# Designing a minibinder against adenine deaminase

The target is an adenine deaminase from Gammaproteobacteria, possibly just one domain of the enzyme.

Target sequence: MNNSINHKFHHISRAEYQELLAVSRGDAVADYIIDNVSILDLINGGEISGPIVIKGRYIAGVGAEYADAPALQRIDARGATAVPGVY

The binder is a 90-residue helical miniprotein.

Starting sequence: SESRVERYERRLDELIERLRELAERSELAREYYEQAQEYREFAEEEKEELARAYAEGRISAEEFEQSYMQSLQIFIYILQAEIYLLAQQQ

Co-folded model of the target and the binder:
């Protein structure tokens, strides 16, 4: 059974948080990185041009500093805009 | 006069407050709010560990700030996604 159908946002554990943080810092490999994409800048307002770094179902980081970050795969979003609720 | 770190902290705290307000009318939002309080504790624990590393000379002030902001950013995007999904009637 696919648990994503259960309509509940997953509660992250401390272990999952630590893994996300490791990916954010470049100490672990991301599942994938989305290139050529824009996302809302939730801190300063406006938009940030990616990349967007993904581990599991979560964003581990956003921004140009991730251009060379390690990932299992990279995806070209072809100039799309990402919405914060989409993984 | 607000530092970059303080801006990240303020944004996270604003999202937690929005979840608290939504929790008055949504049991799912109440669950997210309770989880967000735990996430805020994780971020505070990270800040404390980084402060020790800085005091011991293991990291620079810049490394402290960047590493703490990375922790805050993770939760900011999680909470915003939860608020967005609540609006979509998840």
């Amino acid at each position: 059974m696919n648990n994503s159908i259960n309509h509940k946002f997953h509660h992250i554990s401390r272990a999952e948080y630590q893994e996300l943080l490791a990916v954010s810092r470049g100490d672990a490999v991301a599942d994938y990185i989305i290139d050529n994409v824009s996302i809302l800048d939730l801190i300063n307002g406006g938009e940030i041009s990616g990349p967007i770094v993904i581990k599991g179902r979560y964003i581990a980081g956003v921004g140009a500093e991730y251009a060379d970050a390690p990932a299992l795969q990279r995806i070209d979003a072809r100039g799309a805009t990402a919405v914060p609720g989409v993984y | 006069s607000e530092s970059r770190v303080e801006r990240y902290e303020r944004r996270l705290d604003e999202l937690i407050e929005r979840l608290r307000e939504l929790a008055e009318r949504s049991e799912l939002a109440r669950e997210y709010y309770e989880q967000a309080q735990e996430y805020r504790e994780f971020a505070e624990e990270e800040k404390e560990e980084l402060a020790r590393a800085y005091a011991e000379g293991r990291i620079s002030a810049e490394e402290f700030e960047q590493s703490y902001m990375q922790s805050l950013q993770i939760f900011i995007y999680i909470l915003q996604a939860e608020i967005y999904l609540l609006a979509q009637q998840q």

The site combines a target helix, running through R14, Y17, L21 and R25, with strands and loops that present hydrophobic residues such as L42, I43 and I59. The binder's first helix meets target I43, its second runs past target H11 and R14, and its third lies across the middle.

All structures and effects on binding here are computational predictions, not measurements. Each candidate is built on the best design so far and compared with it.

## Q73L and Y77Q

Is this candidate predicted to bind more tightly than the starting design? No, less tightly. Binder Y77 packs against target I39, L42, I59 and V62 and hydrogen-bonds to the L40 backbone. Glutamine reaches only target Y58 and I59, bonding to the latter's backbone. Binder position 73 is marginal before and after, so the lost ring is the likelier cause.

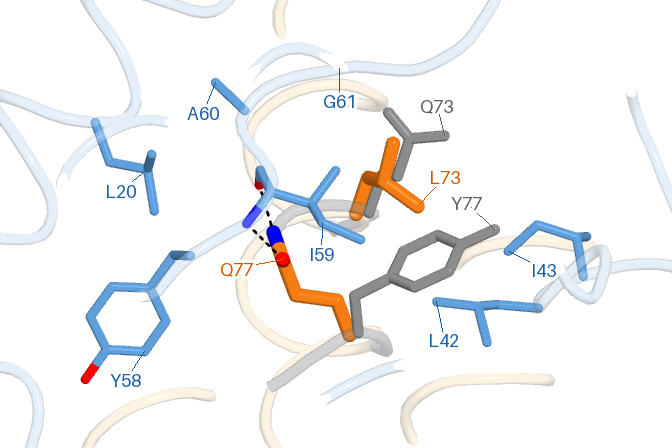
Y77Q and Q73L near target L42, Y58 and I59, with old side chains gray, new ones orange and target residues blue. Here and below, any dashes link polar atoms that lie close in one sampled model; a bond that most other predictions lack is treated as absent in the text.

## R7Y and L85F

Does this pair strengthen predicted binding? No, it is essentially unchanged. Binder R7 rests on target I43 and hydrogen-bonds to N44, whereas tyrosine only grazes N44. Binder F85 lies against target F9 as leucine does, so the larger ring finds no new partner. The starting design stays.

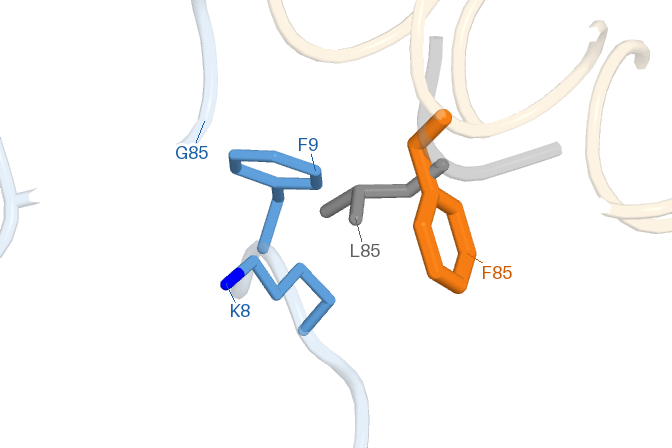
L85F beside target K8, F9 and G85.

## R7Y, E45V and I78V

Would this candidate be expected to bind more weakly or more strongly? Probably neither. This time binder Y7 packs on target I43 and bonds to its backbone. Binder V45 trades a salt bridge with target R14 for packing, and V78 keeps isoleucine's contacts with target I12 and Y58. Each retains a partner, which may explain the tie. None is adopted.

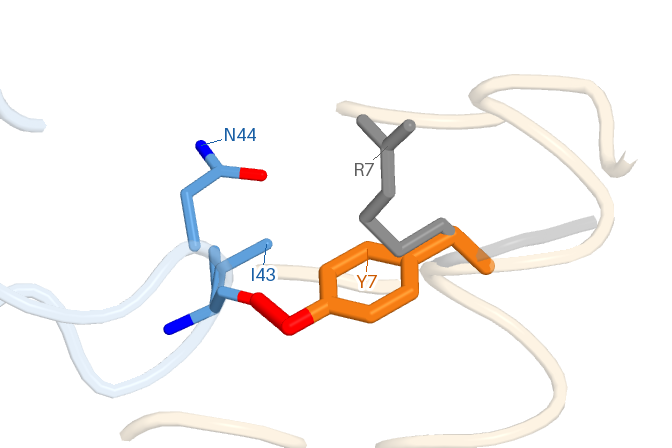
R7Y beside target I43 and N44.

## Y77N and E82N

Would these replacements disrupt binding? Yes, in the prediction. Asparagine at binder position 77 is too short to cover the hydrophobic patch and merely brushes target I59 and Y87. Binder N82 also gives up glutamate's contact with target F9. Suspicion again falls on the missing tyrosine, though it is not changed alone.

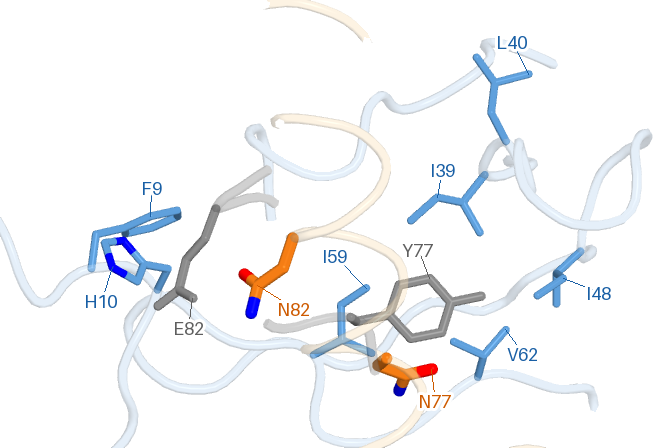
Y77N and E82N with target F9, I39, I59 and V62.

## E82D and L85Q

Does the model have this candidate binding more tightly? No, about as tightly, so the starting design remains. Both binder positions leave target F9 and only skim H10. Their packing on F9 therefore seems dispensable, which strengthens the case against Y77N in the previous pair.

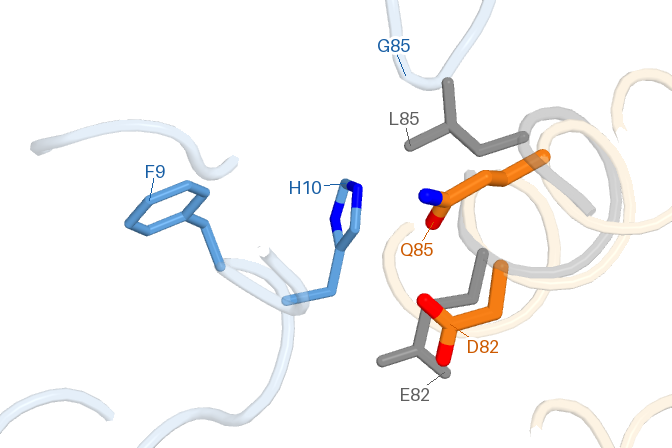
L85Q and E82D near target F9 and H10.

## Q73P and Y77R

Is binding predicted to tighten with this pair? No, it is far weaker, and the binder cannot be placed reliably. There are no new contacts to read. Proline may distort the binder's third helix, while arginine would bring a charge to the hydrophobic patch that its Y77 covers.

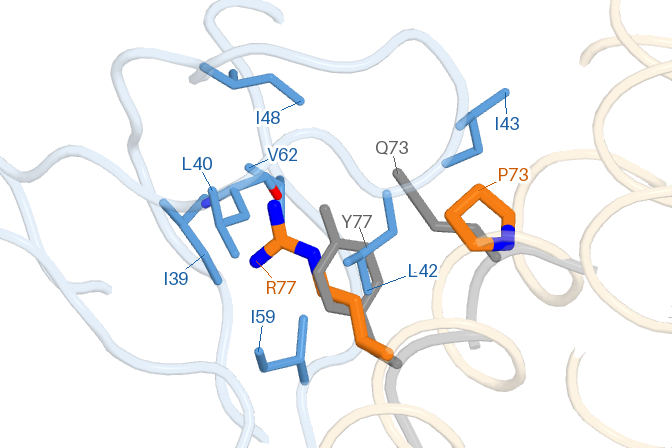
Y77R and Q73P laid onto the earlier design's pose, near target I39, L42 and I59.

## F42M, I78V and Q80M

Would modelled binding be weaker or stronger here? Stronger, most likely. Binder M42 keeps phenylalanine's packing on target R14 and Y17 but drops S13. Binder V78 still meets target I12 and Y58, and M80 takes over glutamine's place on target L42 and P84. Binder A81 and Y84 now touch that proline too.

A nonpolar methionine plausibly suits the leucine and proline better than an amide does, but the three replacements share the credit. This becomes the best design so far.

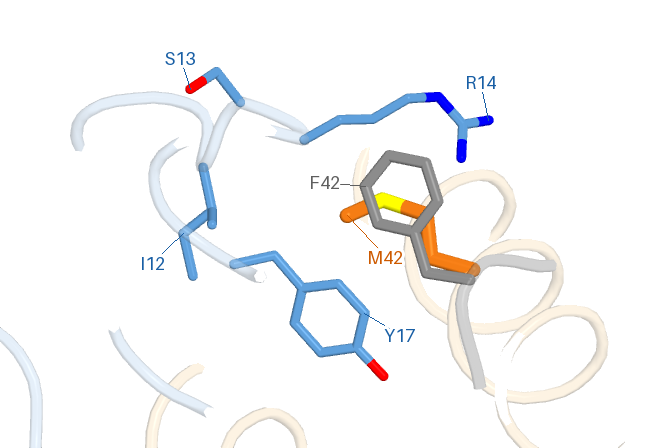
F42M against target S13, R14 and Y17.

## R11L and E45D

Would this pair disrupt predicted binding? Yes. Binder L11 still packs on target I43, and D45 still forms the salt bridge to target R14, so the local contacts do not explain the decline. Elsewhere, binder I74 and I76 lose packing on target A60 and L42 respectively, hinting at a shifted fit.

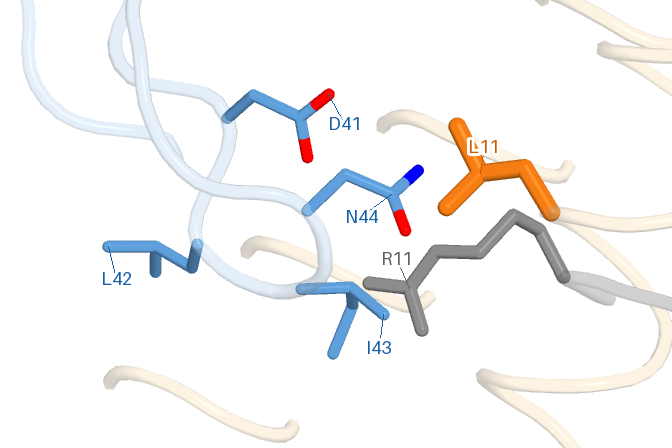
R11L near target L42, I43 and N44.

## R11H, Y39N and F75N

Is this candidate expected to bind more tightly? No, far less tightly, with no dependable bound arrangement. Before the change, binder R11 sits on target I43, Y39 packs on target H11 and I12 and bonds to the I12 backbone, and F75 covers target Y17. Swapping two rings for small amides probably removes important packing, although the histidine may contribute.

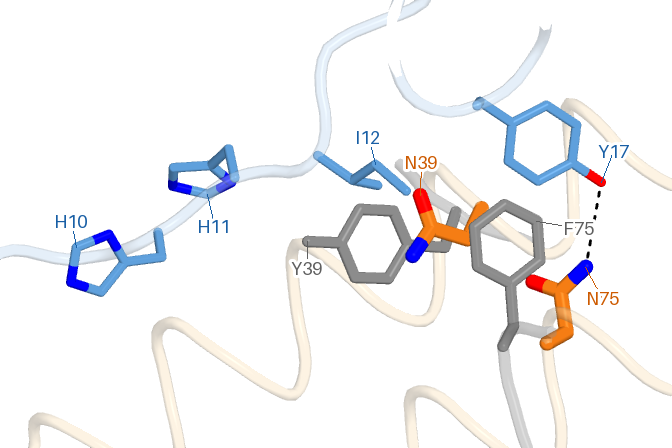
Y39N and F75N with target H11, I12 and Y17.

## E46N and E82F

Do these replacements tighten binding to the target? Yes, the prediction says they do. Binder E46 packs on target L21 and pairs with R25, while asparagine only grazes Y17 and L21. Binder F82 loses the contact with target F9 and makes no lasting new one. Binder Y77 gains a hydrogen bond to the target L42 backbone, but the contacts at the replaced positions do not explain the gain. Both replacements are carried forward.

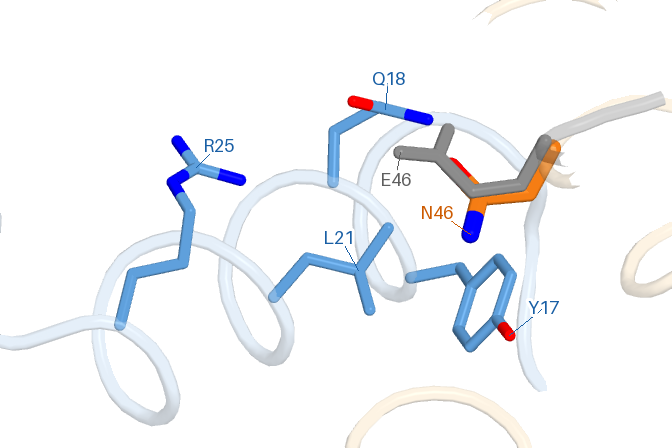
E46N near target Y17, L21 and R25.

## Y8W, E38M and Q70L

Would this trio be predicted to weaken binding or strengthen it? Weaken it, and by a lot. Binder W8 loses tyrosine's packing on target I43, and R7 and R11 leave that residue too. Binder M38 cannot make glutamate's hydrogen bond to target H11 or salt bridge to R14. Binder L70 stays on target S24 but loses the hydrogen bonds to its backbone and to Y66. Any of these losses could matter.

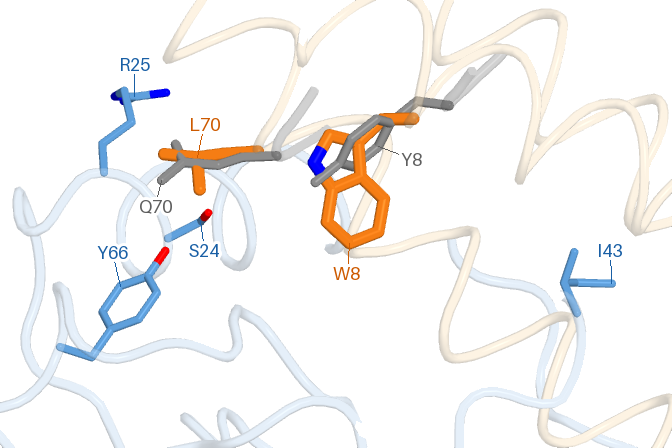
Q70L and Y8W with target S24, I43 and Y66.

## R11F and Q35D

Would this pair disrupt binding in the model? Yes, severely. Binder F11 adds target L42 to arginine's contact with I43, but I76 loses L42, and Y77 loses its bonds to the target L40 and L42 backbone. The ring may be crowding the center of the interface. Binder D35 also gives up glutamine's packing on target F9 and H11.

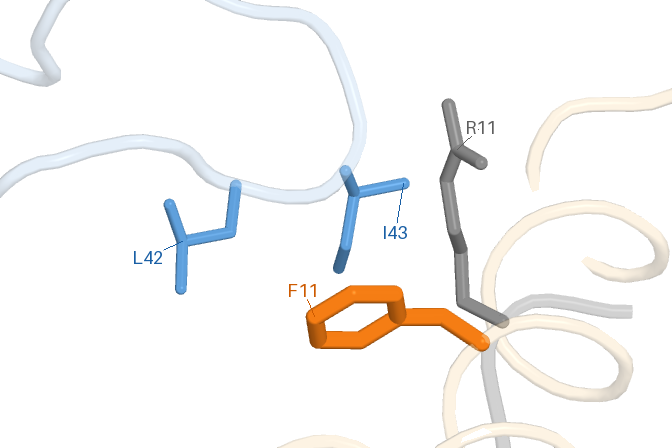
R11F against target L42 and I43.

## Y8L, E31A and Q73M

Is this candidate predicted to hold the target more tightly? No, less tightly. Binder L8 misses the contact that tyrosine makes with target I43, and R11 and I76 lose it as well. Binder positions 31 and 73 go from faint contact to nothing steady, so the uncovering of target I43 looks the likelier cause.

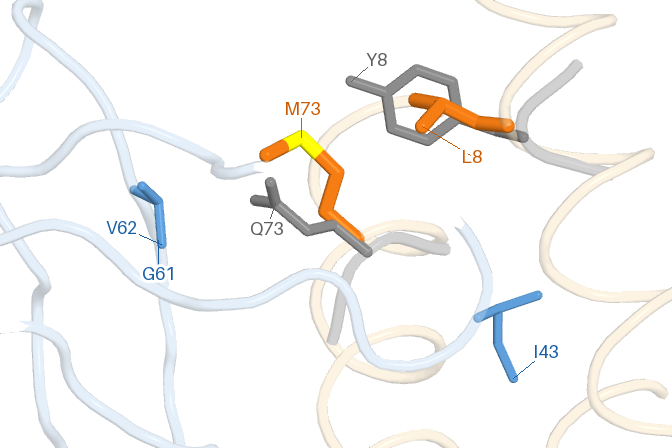
Q73M and Y8L near target I43, G61 and V62.

## Y8F and R11M

Does computed binding improve with these replacements? No, it is much weaker. Binder M11 packs on target I43 as arginine does, but F8 does not keep tyrosine's contact. Binder R7 and I76 also lose that isoleucine, while L15 and M80 move onto it. Similar-looking side chains seem to rearrange this corner, though neither is tested alone.

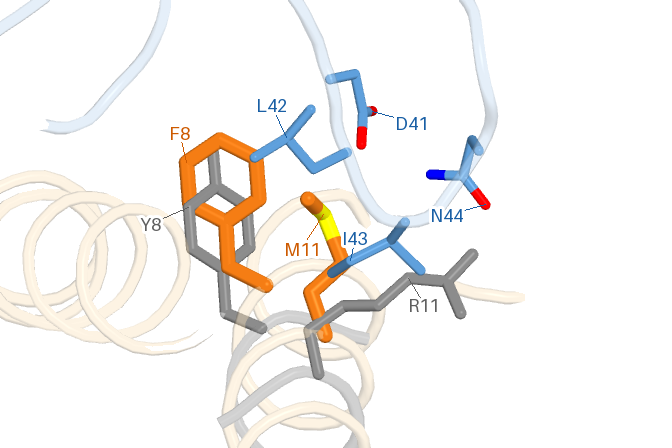
R11M and Y8F near target L42 and I43.

## Y32F, N46M and S71Q

Would this candidate bind more weakly or more strongly? More weakly, the model suggests, and in a different orientation. Binder F32 now packs on the target's own Y32 instead of brushing H7 and F9. Binder M46 loses asparagine's light contacts, and Q71 loses the backbone hydrogen bond to target Y17. With the whole binder moved, no single cause stands out.

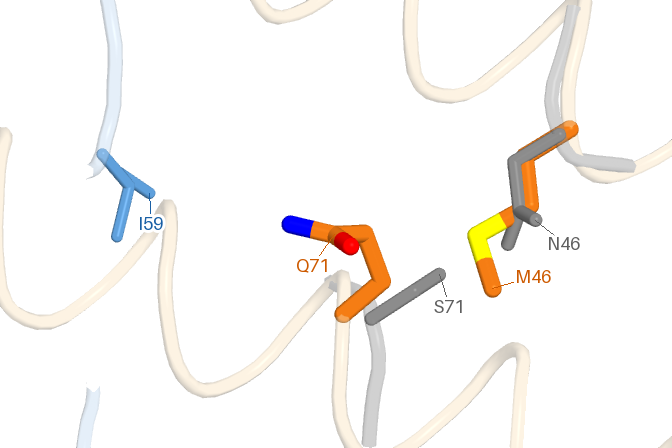
S71Q and N46M near target I59, with the old binder laid onto the new pose.

## Q70Y and S71G

Would this pair disrupt binding? No, it is predicted to enhance it. Binder Y70 packs on target S24 and R25 and hydrogen-bonds to E65, in place of glutamine's bonds to the S24 backbone and Y66. Tyrosine offers both a broad surface and a polar tip, which may suit this polar edge better than leucine does. Binder G71 keeps the hydrogen bond to target Y17, which runs through the binder's backbone and needs no side chain. Both join the best design so far.

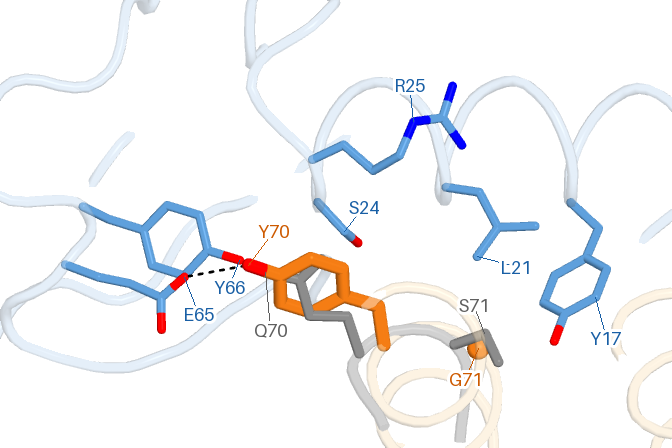
Q70Y and S71G with target Y17, S24, R25 and E65.

## Y32R and A81P

Is tighter binding predicted for this candidate? No, it is looser. Binder R32 trades target H7 for packing and a backbone bond at F9, and P81 adds target G85 to alanine's contact with P84. Yet binder R11, Y70 and I74 lose packing on target I43, R25 and L21 respectively. Proline may strain the third helix enough to outweigh the local gains.

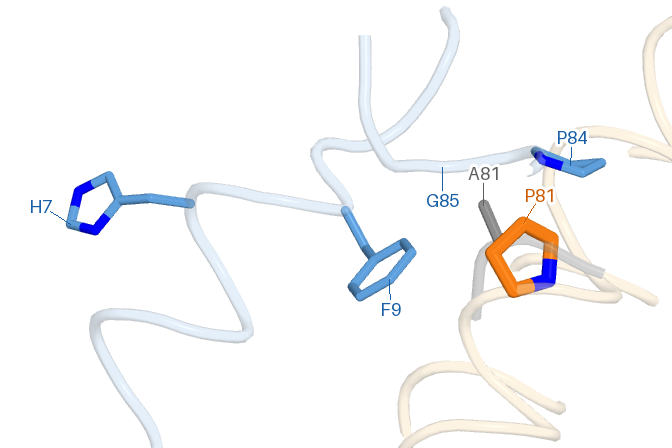
A81P near target P84 and G85.

## R7E and E38S

Does this pair strengthen expected binding? No, it weakens it. Binder E7 loses arginine's contacts with target I43 and N44, and its negative charge may be unwelcome near target D41. Binder S38 loses both the hydrogen bond to target H11 and the salt bridge to R14. Either change could be responsible.

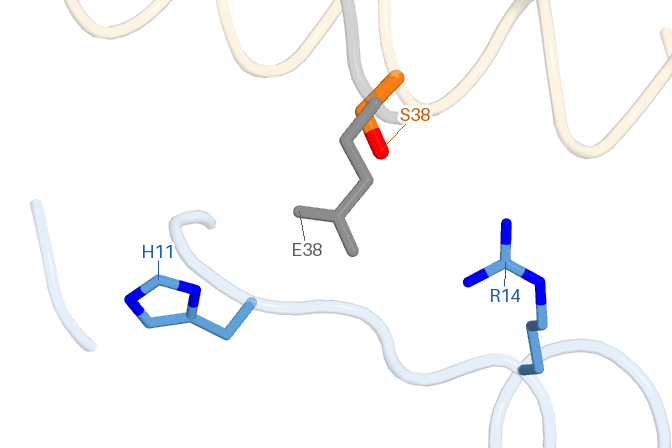
E38S near target H11 and R14.

## What this target wants from a binder

The best design overall carries F42M, E46N, Q70Y, S71G, I78V, Q80M and E82F. Its interface is modelled confidently, and it is predicted to bind far better than the start.

Final sequence: SESRVERYERRLDELIERLRELAERSELAREYYEQAQEYREMAEENKEELARAYAEGRISAEEFEQSYMYGLQIFIYVLMAFIYLLAQQQ

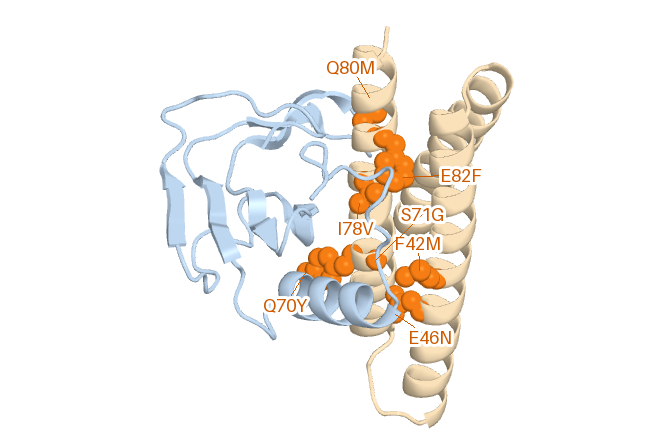
The final complex, with the target pale blue, the binder pale orange and side chains that differ from the start as orange spheres.

The predictions favor a largely hydrophobic third helix, with binder Y77 covering target I39, L42 and I59 and bonding to the nearby backbone. Around it, binder I74 and F75 meet the target helix, while I76, V78 and M80 cover the strands and loops. Tyrosine at binder position 70 with a tiny residue at 71 is also favored.

On the first helix, the predictions favor keeping binder Y8 and R11 on target I43, while position 7 tolerates arginine or tyrosine. On the second, they favor Y39 on target I12, M42 on target R14 and Y17, and E38 reaching target H11 and R14. The salt bridges from binder positions 45 and 46, and packing on target F9 from 82 and 85, appear optional.

The predictions disfavor prolines in the third helix, non-aromatic polar residues at binder position 77, and replacing Y8, R11 or E38 even with something more hydrophobic. Because every candidate combines replacements, these preferences for single positions remain inferences.